User: Which surface does this nanobody cover on its target, an IrrE N-terminal-like domain-containing protein from an Anaerolineales bacterium?

Target: MPETHSALALAAEDTWEAGELAMLDEIVTAVVGALDRQGLNGRELLDGYQFRRQPGEYLVDRPGDIALVNHATQEITLADAAFKRLRGFYIIHELGHVVDWRTGRQLSATFHARIGSDLENQATADGFWLNLHARDDLEEATADAFALWIMAAYAPGYRPVFAYTPLTADYEGLKAALAASLAALPRP

Starting nanobody: QVQLQESGGGLVMTGGSLRLSCAVSGRTFDDFIMAWFRQAPGKEREFVSGMIVFSDAKYSADSVKDRFTISRDKTKNTVYLQMNSLKPEDTAVYYCAAVDENKLVRFDDPEDYDYWGQGTQVTVSS

The predicted pose of the binder on its target:
């Protein structure tokens, strides 16, 4: 018996704009669909997590952050800028952390094994990742790659500018490596 | 309505430094991807350095990445290009460019940028 509801709940006590709800629905639908096409159960991977809304451009308790996942509480907290910036890229980035966590970090481990030499390449260290720590933080690099992979389906004409710098394998190669890493994950 | 104004160009000796500025008006500065391009006589316009203003994420062309640094000051709606260890081959007109971060953009493609300044000359002498 099929159910037709979002895989992620919204905190009922928070205030949500209609456009924000529409964007989250589209993103979650795209993420679940992409994971299902890889033979993973996207709904099950996201189950238990809840979106939270924090008014303001940035998260108050995390200076400079606009989105954050807390795996202990299973809450994904979103500031105003998460909905405005890069067509929801940062929201999808946090969902990448959820998927990685729910695979027991196997996604990030597998992804690193596929691109580890590129991460250490001087040509990629300064200009590829969202922030300076992506080279030194496999989980952040994996979440960025996850978001890039989803964006190719979710917003097919949009190329994230900050991820331009060619790796040894170009931008398409990065997305292919992420997809291959997902495909290599154990199935239940 | 969006206007970009470059300044800070000039004549400098090899090995010297310059800082270019690009002031932005007419729209919210934080919404832009900003870039510097340059064009030497007889050559095509080439990408130098770019950034996402909101996140401070940055890219620079390989030929300049160890010498040039892009930065911004959100309170002044201004992007900068700090140019160190200048060489004669850096001689060019430098252009500031902008595009909304939510549009289809590649940092190094001048055709993806919607707004351009008038340019500022940088001349590096031996």
């Amino acid at each position: 018996m099929p159910e037709t509801h979002s895989a992620l709940a919204l905190a009922a006590e928070d205030t949500w704009e209609a456009g924000e709800l529409a964007m989250l629905d589209e993103i979650v639908t795209a993420v679940v669909g992409a994971l299902d096409r890889q033979g993973l159960n996207g709904r099950e991977l996201l189950d238990g997590y809840q979106f939270r809304r924090q008014p303001g451009e940035y998260l108050v308790d995390r200076p400079g952050d606009i989105a954050l996942v807390n795996h202990a509480t299973q809450e994904i907290t979103l500031a105003d800028a998460a909905f405005k910036r890069l067509r929801g890229f940062y929201i999808i980035h946090e969902l990448g952390h959820v998927v990685d966590w729910r695979t027991g970090r196997q996604l990030s481990a597998t992804f690193h094994a596929r691109i580890g030499s590129d991460l250490e390449n001087q040509a990629t260290a300064d200009g590829f990742w969202l922030n300076l720590h992506a080279r030194d933080d496999l989980e952040e690099a994996t979440a960025d790659a996850f978001a890039l992979w989803i964006m190719a389906a979710y917003a097919p004409g949009y190329r994230p500018v900050f991820a331009y710098t060619p790796l040894t394998a170009d931008y398409e190669g990065l997305k292919a490596a992420l997809a291959a890493s997902l495909a290599a994950l154990p199935r239940p | 309505q969006v206007q970009l104004q470059e300044s800070g160009g000039g004549l400098v000796m090899t090995g010297g430094s310059l800082r270019l500025s690009c002031a932005v008006s007419g729209r919210t500065f934080d919404d832009f991807i900003m870039a510097w391009f340059r064009q030497a006589p007889g050559k095509e316009r080439e990408f130098v350095s770019g950034m996402i203003v909101f996140s401070d994420a940055k890219y620079s062309a390989d030929s300049v990445k160890d010498r040039f640094t892009i930065s911004r000051d959100k309170t002044k709606n201004t992007v900068y290009l700090q140019m160190n260890s200048l060489k004669p081959e850096d001689t060019a007109v430098y252009y500031c460019a902008a595009v909304d971060e939510n549009k289809l953009v590649r940092f190094d493609d001048p055709e993806d940028y919607d707004y351009w300044g008038q340019g500022t000359q940088v001349t590096v002498s031996s």

Advisor: Mostly loops. Numbering each chain sequentially, they include the target's Glu57, Tyr58 and Ile66, its Lys84 to Arg87 stretch, and its Gly157 to Phe162 stretch, mixing positive charges with hydrophobic patches. All structures and binding effects discussed here are computed, not measured.

User: The binder's Ala57, in CDR2, grazes target Leu130 and Phe162. What does Ala57→Asp do?

Advisor: It is predicted to be damaging, and the binder can no longer be placed reliably. A carboxylate probably sits badly beside these hydrophobic residues. Alanine stays.

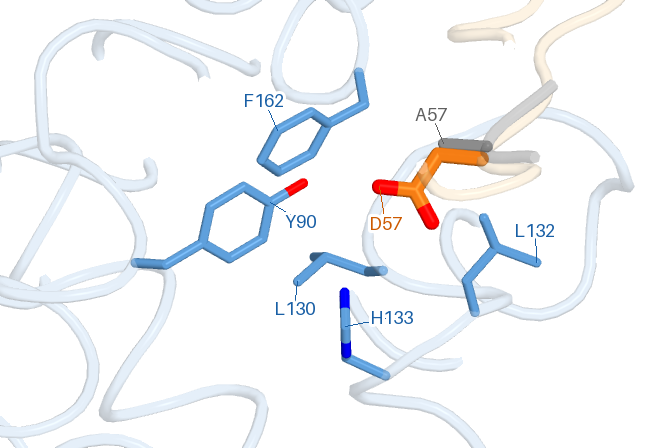
Ala57→Asp near target Leu130 and Phe162, with the old side chain gray, the new one orange and target residues blue. In every panel, a dashed line is a polar contact in that particular model; the text goes by what most predictions agree on, which may be fewer bonds.

User: Binder Phe54, also in CDR2, rests against target Glu57, Tyr58, Ile66, Ala81 and Arg85. What about Phe54→Tyr?

Advisor: That design ranks lower, with no dependable binding arrangement. The ring is closely surrounded, so an added hydroxyl may find neither room nor a hydrogen-bond partner.

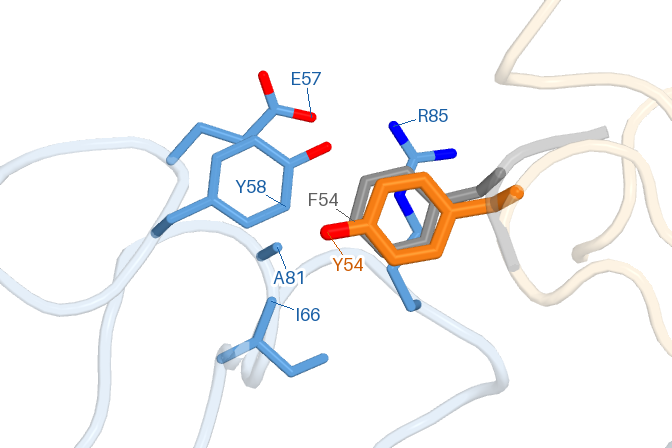
Phe54→Tyr among target Glu57, Tyr58, Ile66, Ala81 and Arg85.

User: In CDR3, binder Asp108 has no lasting contact with the target. How does Asp108→Tyr fare?

Advisor: The change is predicted to be deleterious and leaves the binder's position uncertain. The contacts offer no explanation.

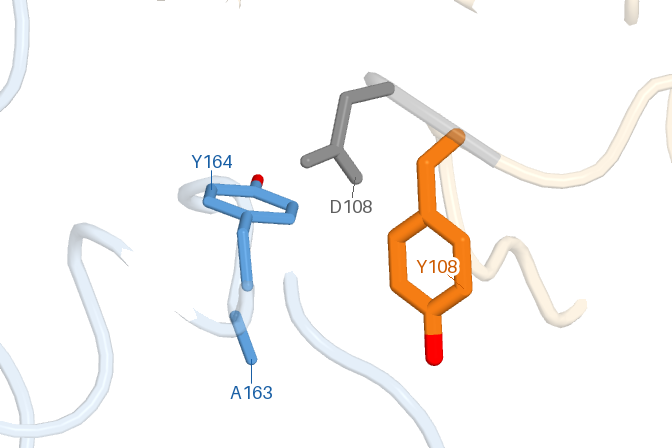
Asp108→Tyr near target Ala163 and Tyr164.

User: Binder Glu101, in CDR3, lies against target Arg85 and Leu86, forms a salt bridge with Arg85, and hydrogen-bonds through its backbone to target Tyr158. What happens with Glu101→Asp?

Advisor: It ranks lower, and no trustworthy complex emerges. Aspartate keeps the charge but is one carbon shorter, which suggests that reach matters for the salt bridge.

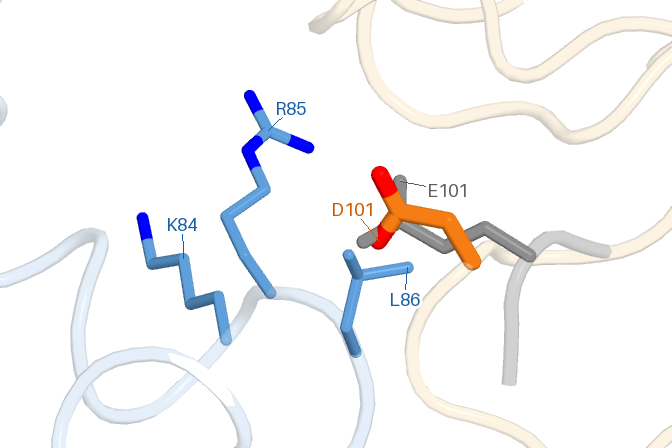
Glu101→Asp beside target Lys84, Arg85 and Leu86.

User: And Val105→Ile, where the binder's CDR3 brushes target Arg159 and Val161?

Advisor: Isoleucine is predicted to be damaging, with the docking left unresolved. Such light contacts do not say why one extra carbon matters.

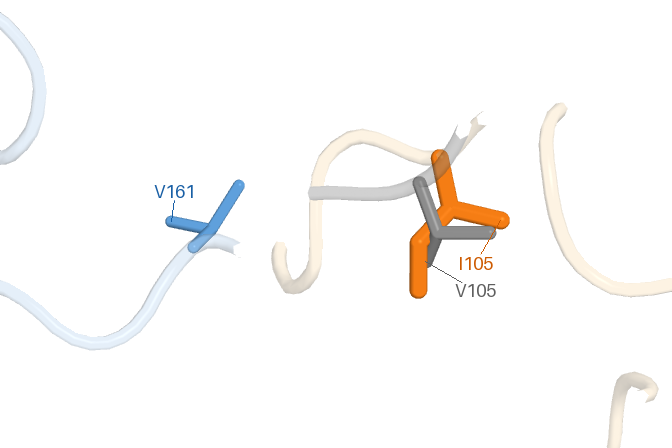
Val105→Ile near target Val161.

User: Back at binder Asp108, with its lack of steady partners, what does Asp108→Glu give?

Advisor: A design that ranks lower and has no settled placement. Charge alone is evidently not enough. Aspartate may help shape the loop, though the contacts cannot show that.

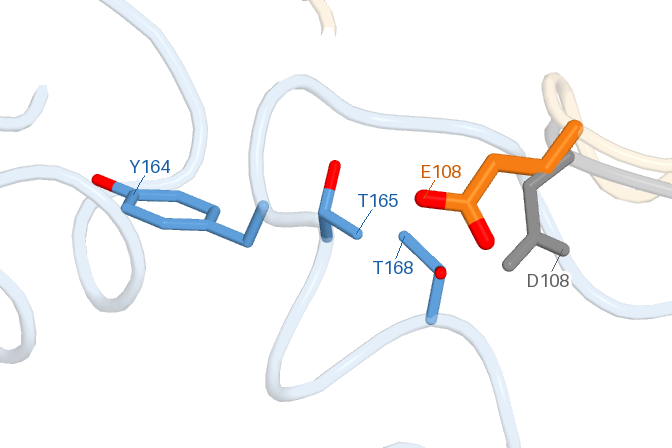
Asp108→Glu near target Tyr164, Thr165 and Thr168.

User: What if the binder's salt-bridge partner for target Arg85 takes the opposite charge, Glu101→Lys?

Advisor: The reversal is predicted to be deleterious, and the binding geometry becomes unclear. Lysine would presumably replace attraction to Arg85 with repulsion. The starting sequence remains the working design.

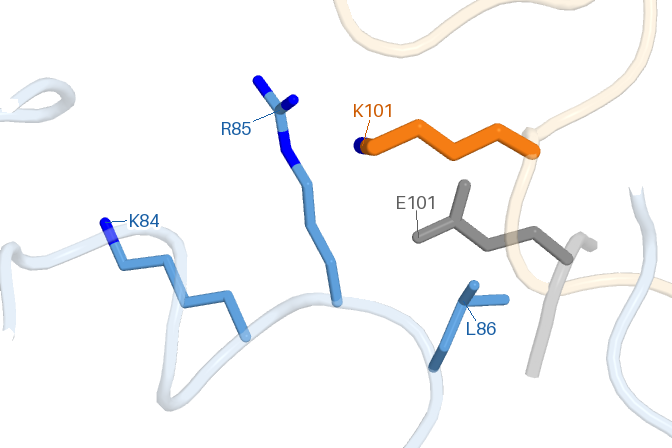
Glu101→Lys beside target Lys84, Arg85 and Leu86.

User: Binder Tyr59, in CDR2, leans on target Val161 and Ala163. What is the effect of Tyr59→Gly?

Advisor: It is predicted to be advantageous and enters the working design. Glycine only skims target Gly127, but the binder shifts, and its Leu104 gains contact with target Leu86 and Arg87. Removing the ring may let CDR3 seat better, so a residue that makes contacts can still be in the way.

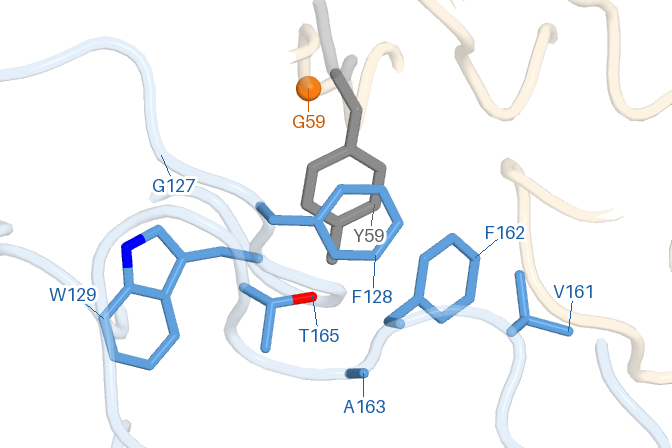
Tyr59→Gly with target Gly127, Val161, Phe162 and Ala163.

User: Binder Leu104 now nestles against target Leu86, Arg87 and Tyr158, with a backbone hydrogen bond to target Arg159. Binder Arg106 lightly touches target Arg159, Pro160 and Val161. How do Leu104→Val and Arg106→Pro do together?

Advisor: The pair ranks lower, yields no reliable complex and is dropped. Valine may be too short to fill the site, or proline may distort the loop. Neither can be blamed individually.

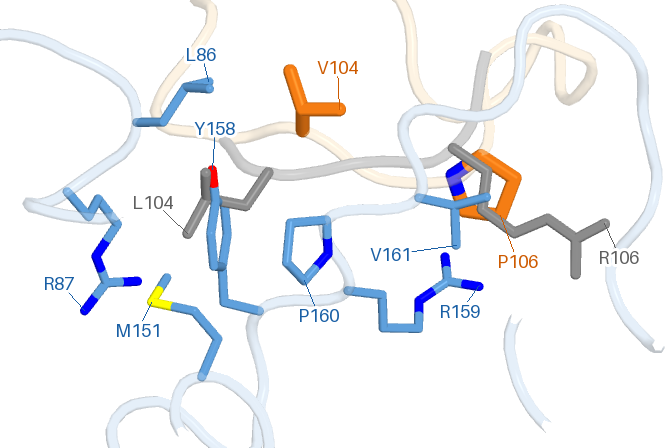
Leu104→Val and Arg106→Pro with target Leu86, Arg87, Tyr158 and Arg159.

User: Next to that loosely engaged Arg106, binder Phe107 sits on target Val161 and Phe162. What about Arg106→Ser with Phe107→His?

Advisor: Together they are predicted to be beneficial, and both join the working design. Ser106 has no steady partner, while His107 keeps target Phe162. The binder moves again: its Glu101 regains the backbone bond to target Tyr158, its Ile33 leaves target Val161, and its Leu104 leaves target Leu86 and Arg87. Removing a positive charge near target Arg159 could help, but the credit belongs to the pair.

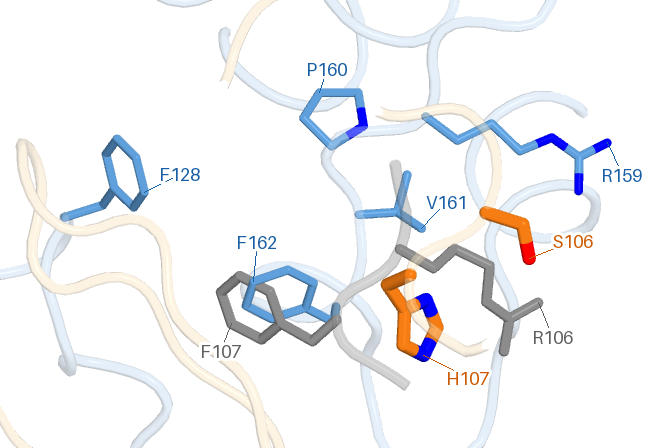
Arg106→Ser and Phe107→His along target Arg159, Pro160, Val161 and Phe162.

User: Binder Met51, in CDR2, makes only glancing contact with target Phe162. How does Met51→Glu compare?

Advisor: It ranks far lower, without a credible placement. This position commonly faces a nanobody's core, so a buried charge might disturb CDR2. The slight target contact explains little.

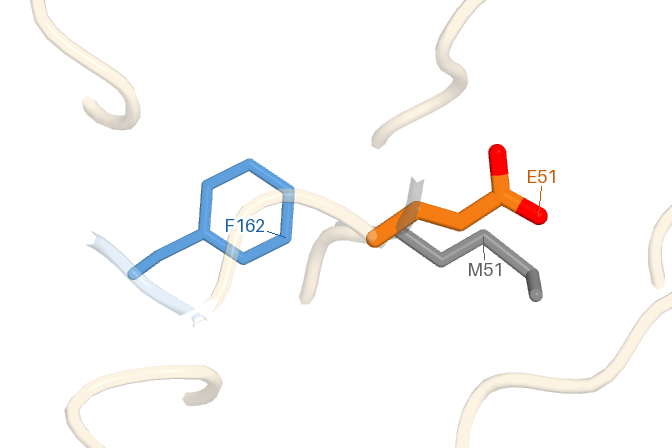
Met51→Glu laid onto the earlier design's pose, near target Phe162.

User: Its neighbour in the binder, Ile52, presses on target Leu86 and Phe162. What does Ile52→Leu do?

Advisor: It is predicted to be neutral, so isoleucine stays. Leucine keeps target Leu86 but loses Phe162. Binder Ser55 gains a hydrogen bond to the backbone of target Leu130, while binder Glu101 loses one to that of Leu86. The gains and losses seem to cancel.

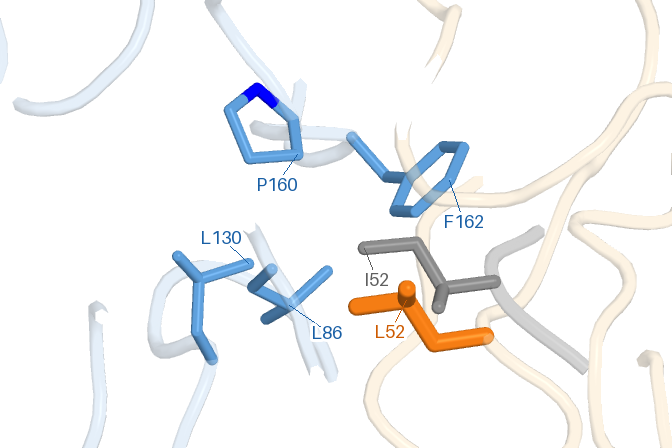
Ile52→Leu with target Leu86, Leu130 and Phe162.

User: In the working design, binder Glu101 pairs with target Arg85 and hydrogen-bonds to target Tyr158 and the Leu86 backbone. What about Glu101→Arg?

Advisor: Arginine is predicted to be severely damaging, and the binder finds no convincing position. Together with the aspartate and lysine results, this suggests that the site needs both negative charge and glutamate's length.

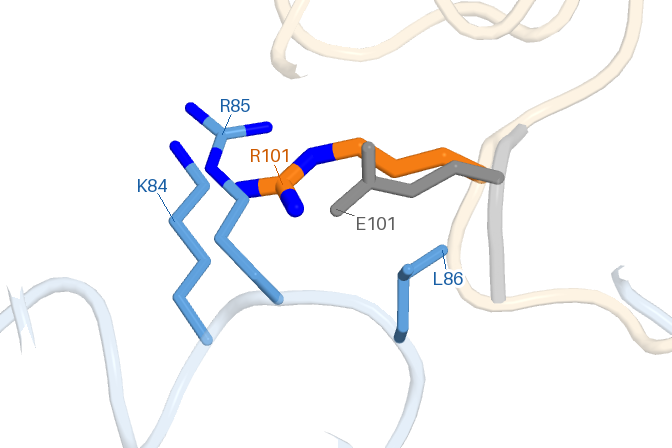
Glu101→Arg laid onto the earlier design's pose, beside target Lys84, Arg85 and Leu86.

User: Binder Val105 now just reaches target Gly157 and Arg159. How does Val105→Pro fare?

Advisor: This design ranks higher and becomes the working design. Pro105 makes a backbone hydrogen bond with target Arg159, necessarily through its carbonyl. The binder shifts, bringing its Leu104 against target Leu86, Arg87 and Met151. Binder Glu101 loses its bond to target Tyr158, and binder His107 leaves target Phe162. Proline probably holds the loop in a useful shape, which valine and isoleucine would not enforce.

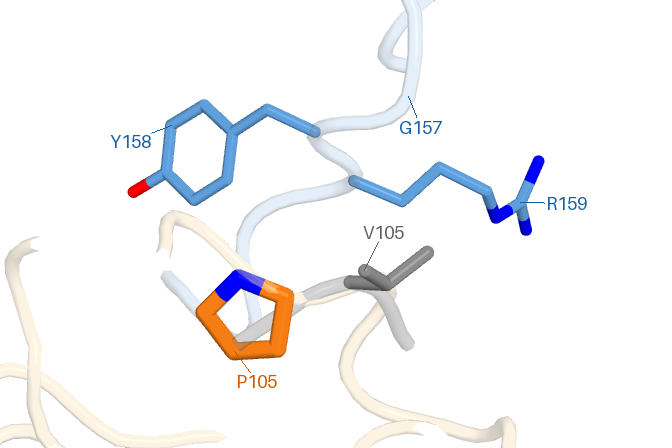
Val105→Pro beside target Gly157, Tyr158 and Arg159.

User: Binder Gly59 now has faint contact with target Val161. What happens with Gly59→Trp?

Advisor: It is predicted to be strongly deleterious. Tryptophan does settle on Val161, but binder Pro105, Ser106 and His107 each lose a hydrogen bond to target Arg159. As with tyrosine, a large ring here appears to keep CDR3 from seating well.

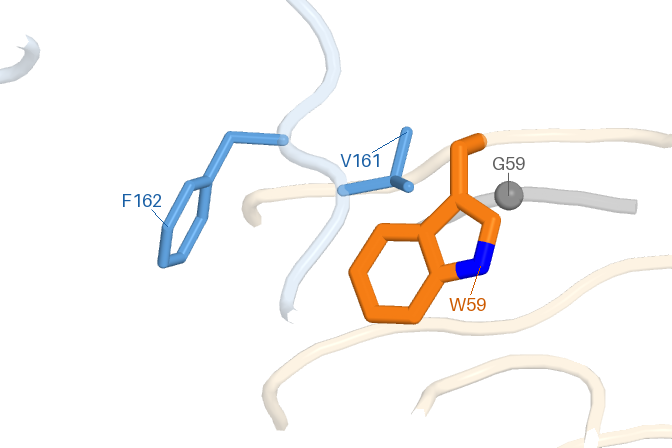
Gly59→Trp near target Val161 and Phe162.

User: Binder Lys58, in CDR2, grazes target Val161, Phe162 and Ala163. And Lys58→Ser?

Advisor: Serine is predicted to be advantageous and is carried forward. It still brushes Val161 and Phe162, while binder Ile52 moves from target Leu86 to Val161. A short, uncharged side chain may suit this hydrophobic patch better, though the contacts change too little to be sure.

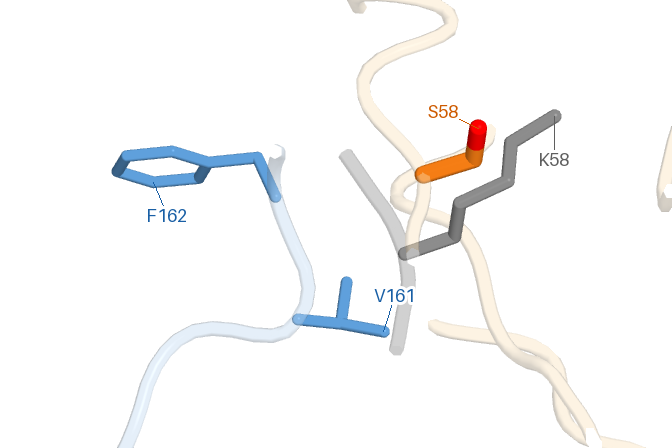
Lys58→Ser near target Val161 and Phe162.

User: Binder His107 now hydrogen-bonds to the backbone of target Arg159 and Pro160, and lies against target Pro160, Val161 and Tyr171. What does His107→Leu give?

Advisor: A design that ranks much lower. Leucine retains only Val161. Binder Pro105 loses its bond to target Arg159 and binder Phe54 leaves target Ile66, although binder Ser106 gains a bond to the backbone of target Gly157. Histidine's ring nitrogens likely satisfy exposed backbone groups, which neither leucine nor phenylalanine can do with its side chain.

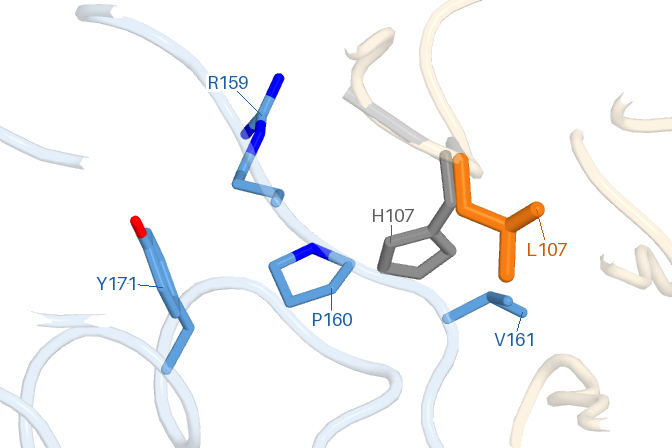
His107→Leu with target Arg159, Pro160, Val161 and Tyr171.

User: Binder Ser106 now touches target Arg159 and hydrogen-bonds to it. What about Ser106→Tyr?

Advisor: Tyrosine is predicted to be highly damaging, so serine stays. The ring rests on Arg159, but the hydrogen bonds from binder positions 105, 106 and 107 to that residue disappear. Binder Ile33 gains contact with target Val161, and His107 bonds to its backbone instead. The bulk probably pushes the loop out of alignment.

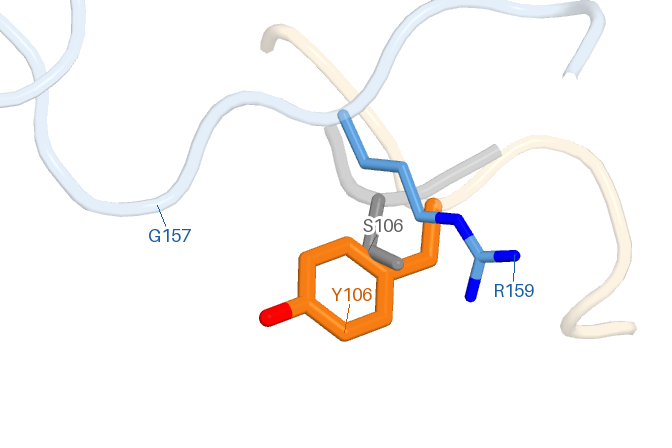
Ser106→Tyr near target Gly157 and Arg159.

User: Which design is best overall?

Advisor: The one carrying Lys58→Ser, Tyr59→Gly, Val105→Pro, Arg106→Ser and Phe107→His. It ranks far higher than the start, and its interface is predicted with confidence.

Final sequence: QVQLQESGGGLVMTGGSLRLSCAVSGRTFDDFIMAWFRQAPGKEREFVSGMIVFSDASGSADSVKDRFTISRDKTKNTVYLQMNSLKPEDTAVYYCAAVDENKLPSHDDPEDYDYWGQGTQVTVSS

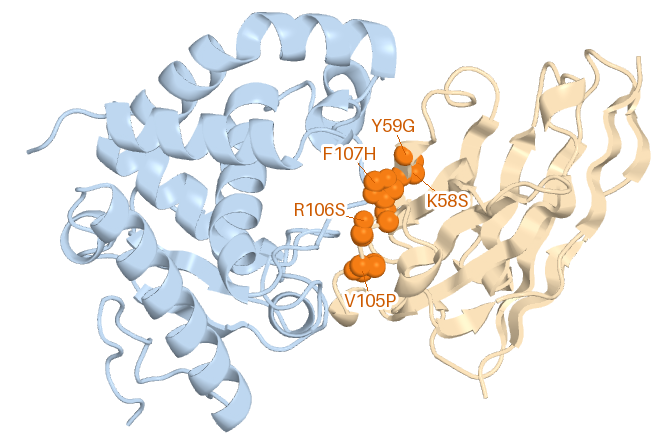
The whole final complex, with the target pale blue, the binder pale orange and side chains that differ from the start as orange spheres.

User: So what does this target want from a binder?

Advisor: Around target Arg85, the predictions favor acidic partners, the binder's Asp31 and full-length Glu101, with binder Phe54 against target Tyr58, Ile66 and Arg85. Binder Asn102 hydrogen-bonds to the backbone of target Lys84, Leu86 and Arg87, and binder Leu104 fills a largely hydrophobic site among target Leu86, Arg87, Met151, Ala155 and Tyr158.

Along target Arg159 to Val161, they favor a closely fitting CDR3: rigid Pro105, small polar Ser106, a hydrogen-bonding His107 ring, and Asp108, which ends up in a salt bridge with Arg159. Binder Lys65 adds a framework salt bridge to target Asp126. Near target Val161 and Phe162, they favor isoleucine or leucine at binder position 52 and small residues at 57 to 59.

In the binder, the predictions argue against acids at 51 or 57, a hydroxyl on the ring at 54, a shorter or positive side chain at 101, large rings at 59 or 106, and a purely hydrophobic residue at 107.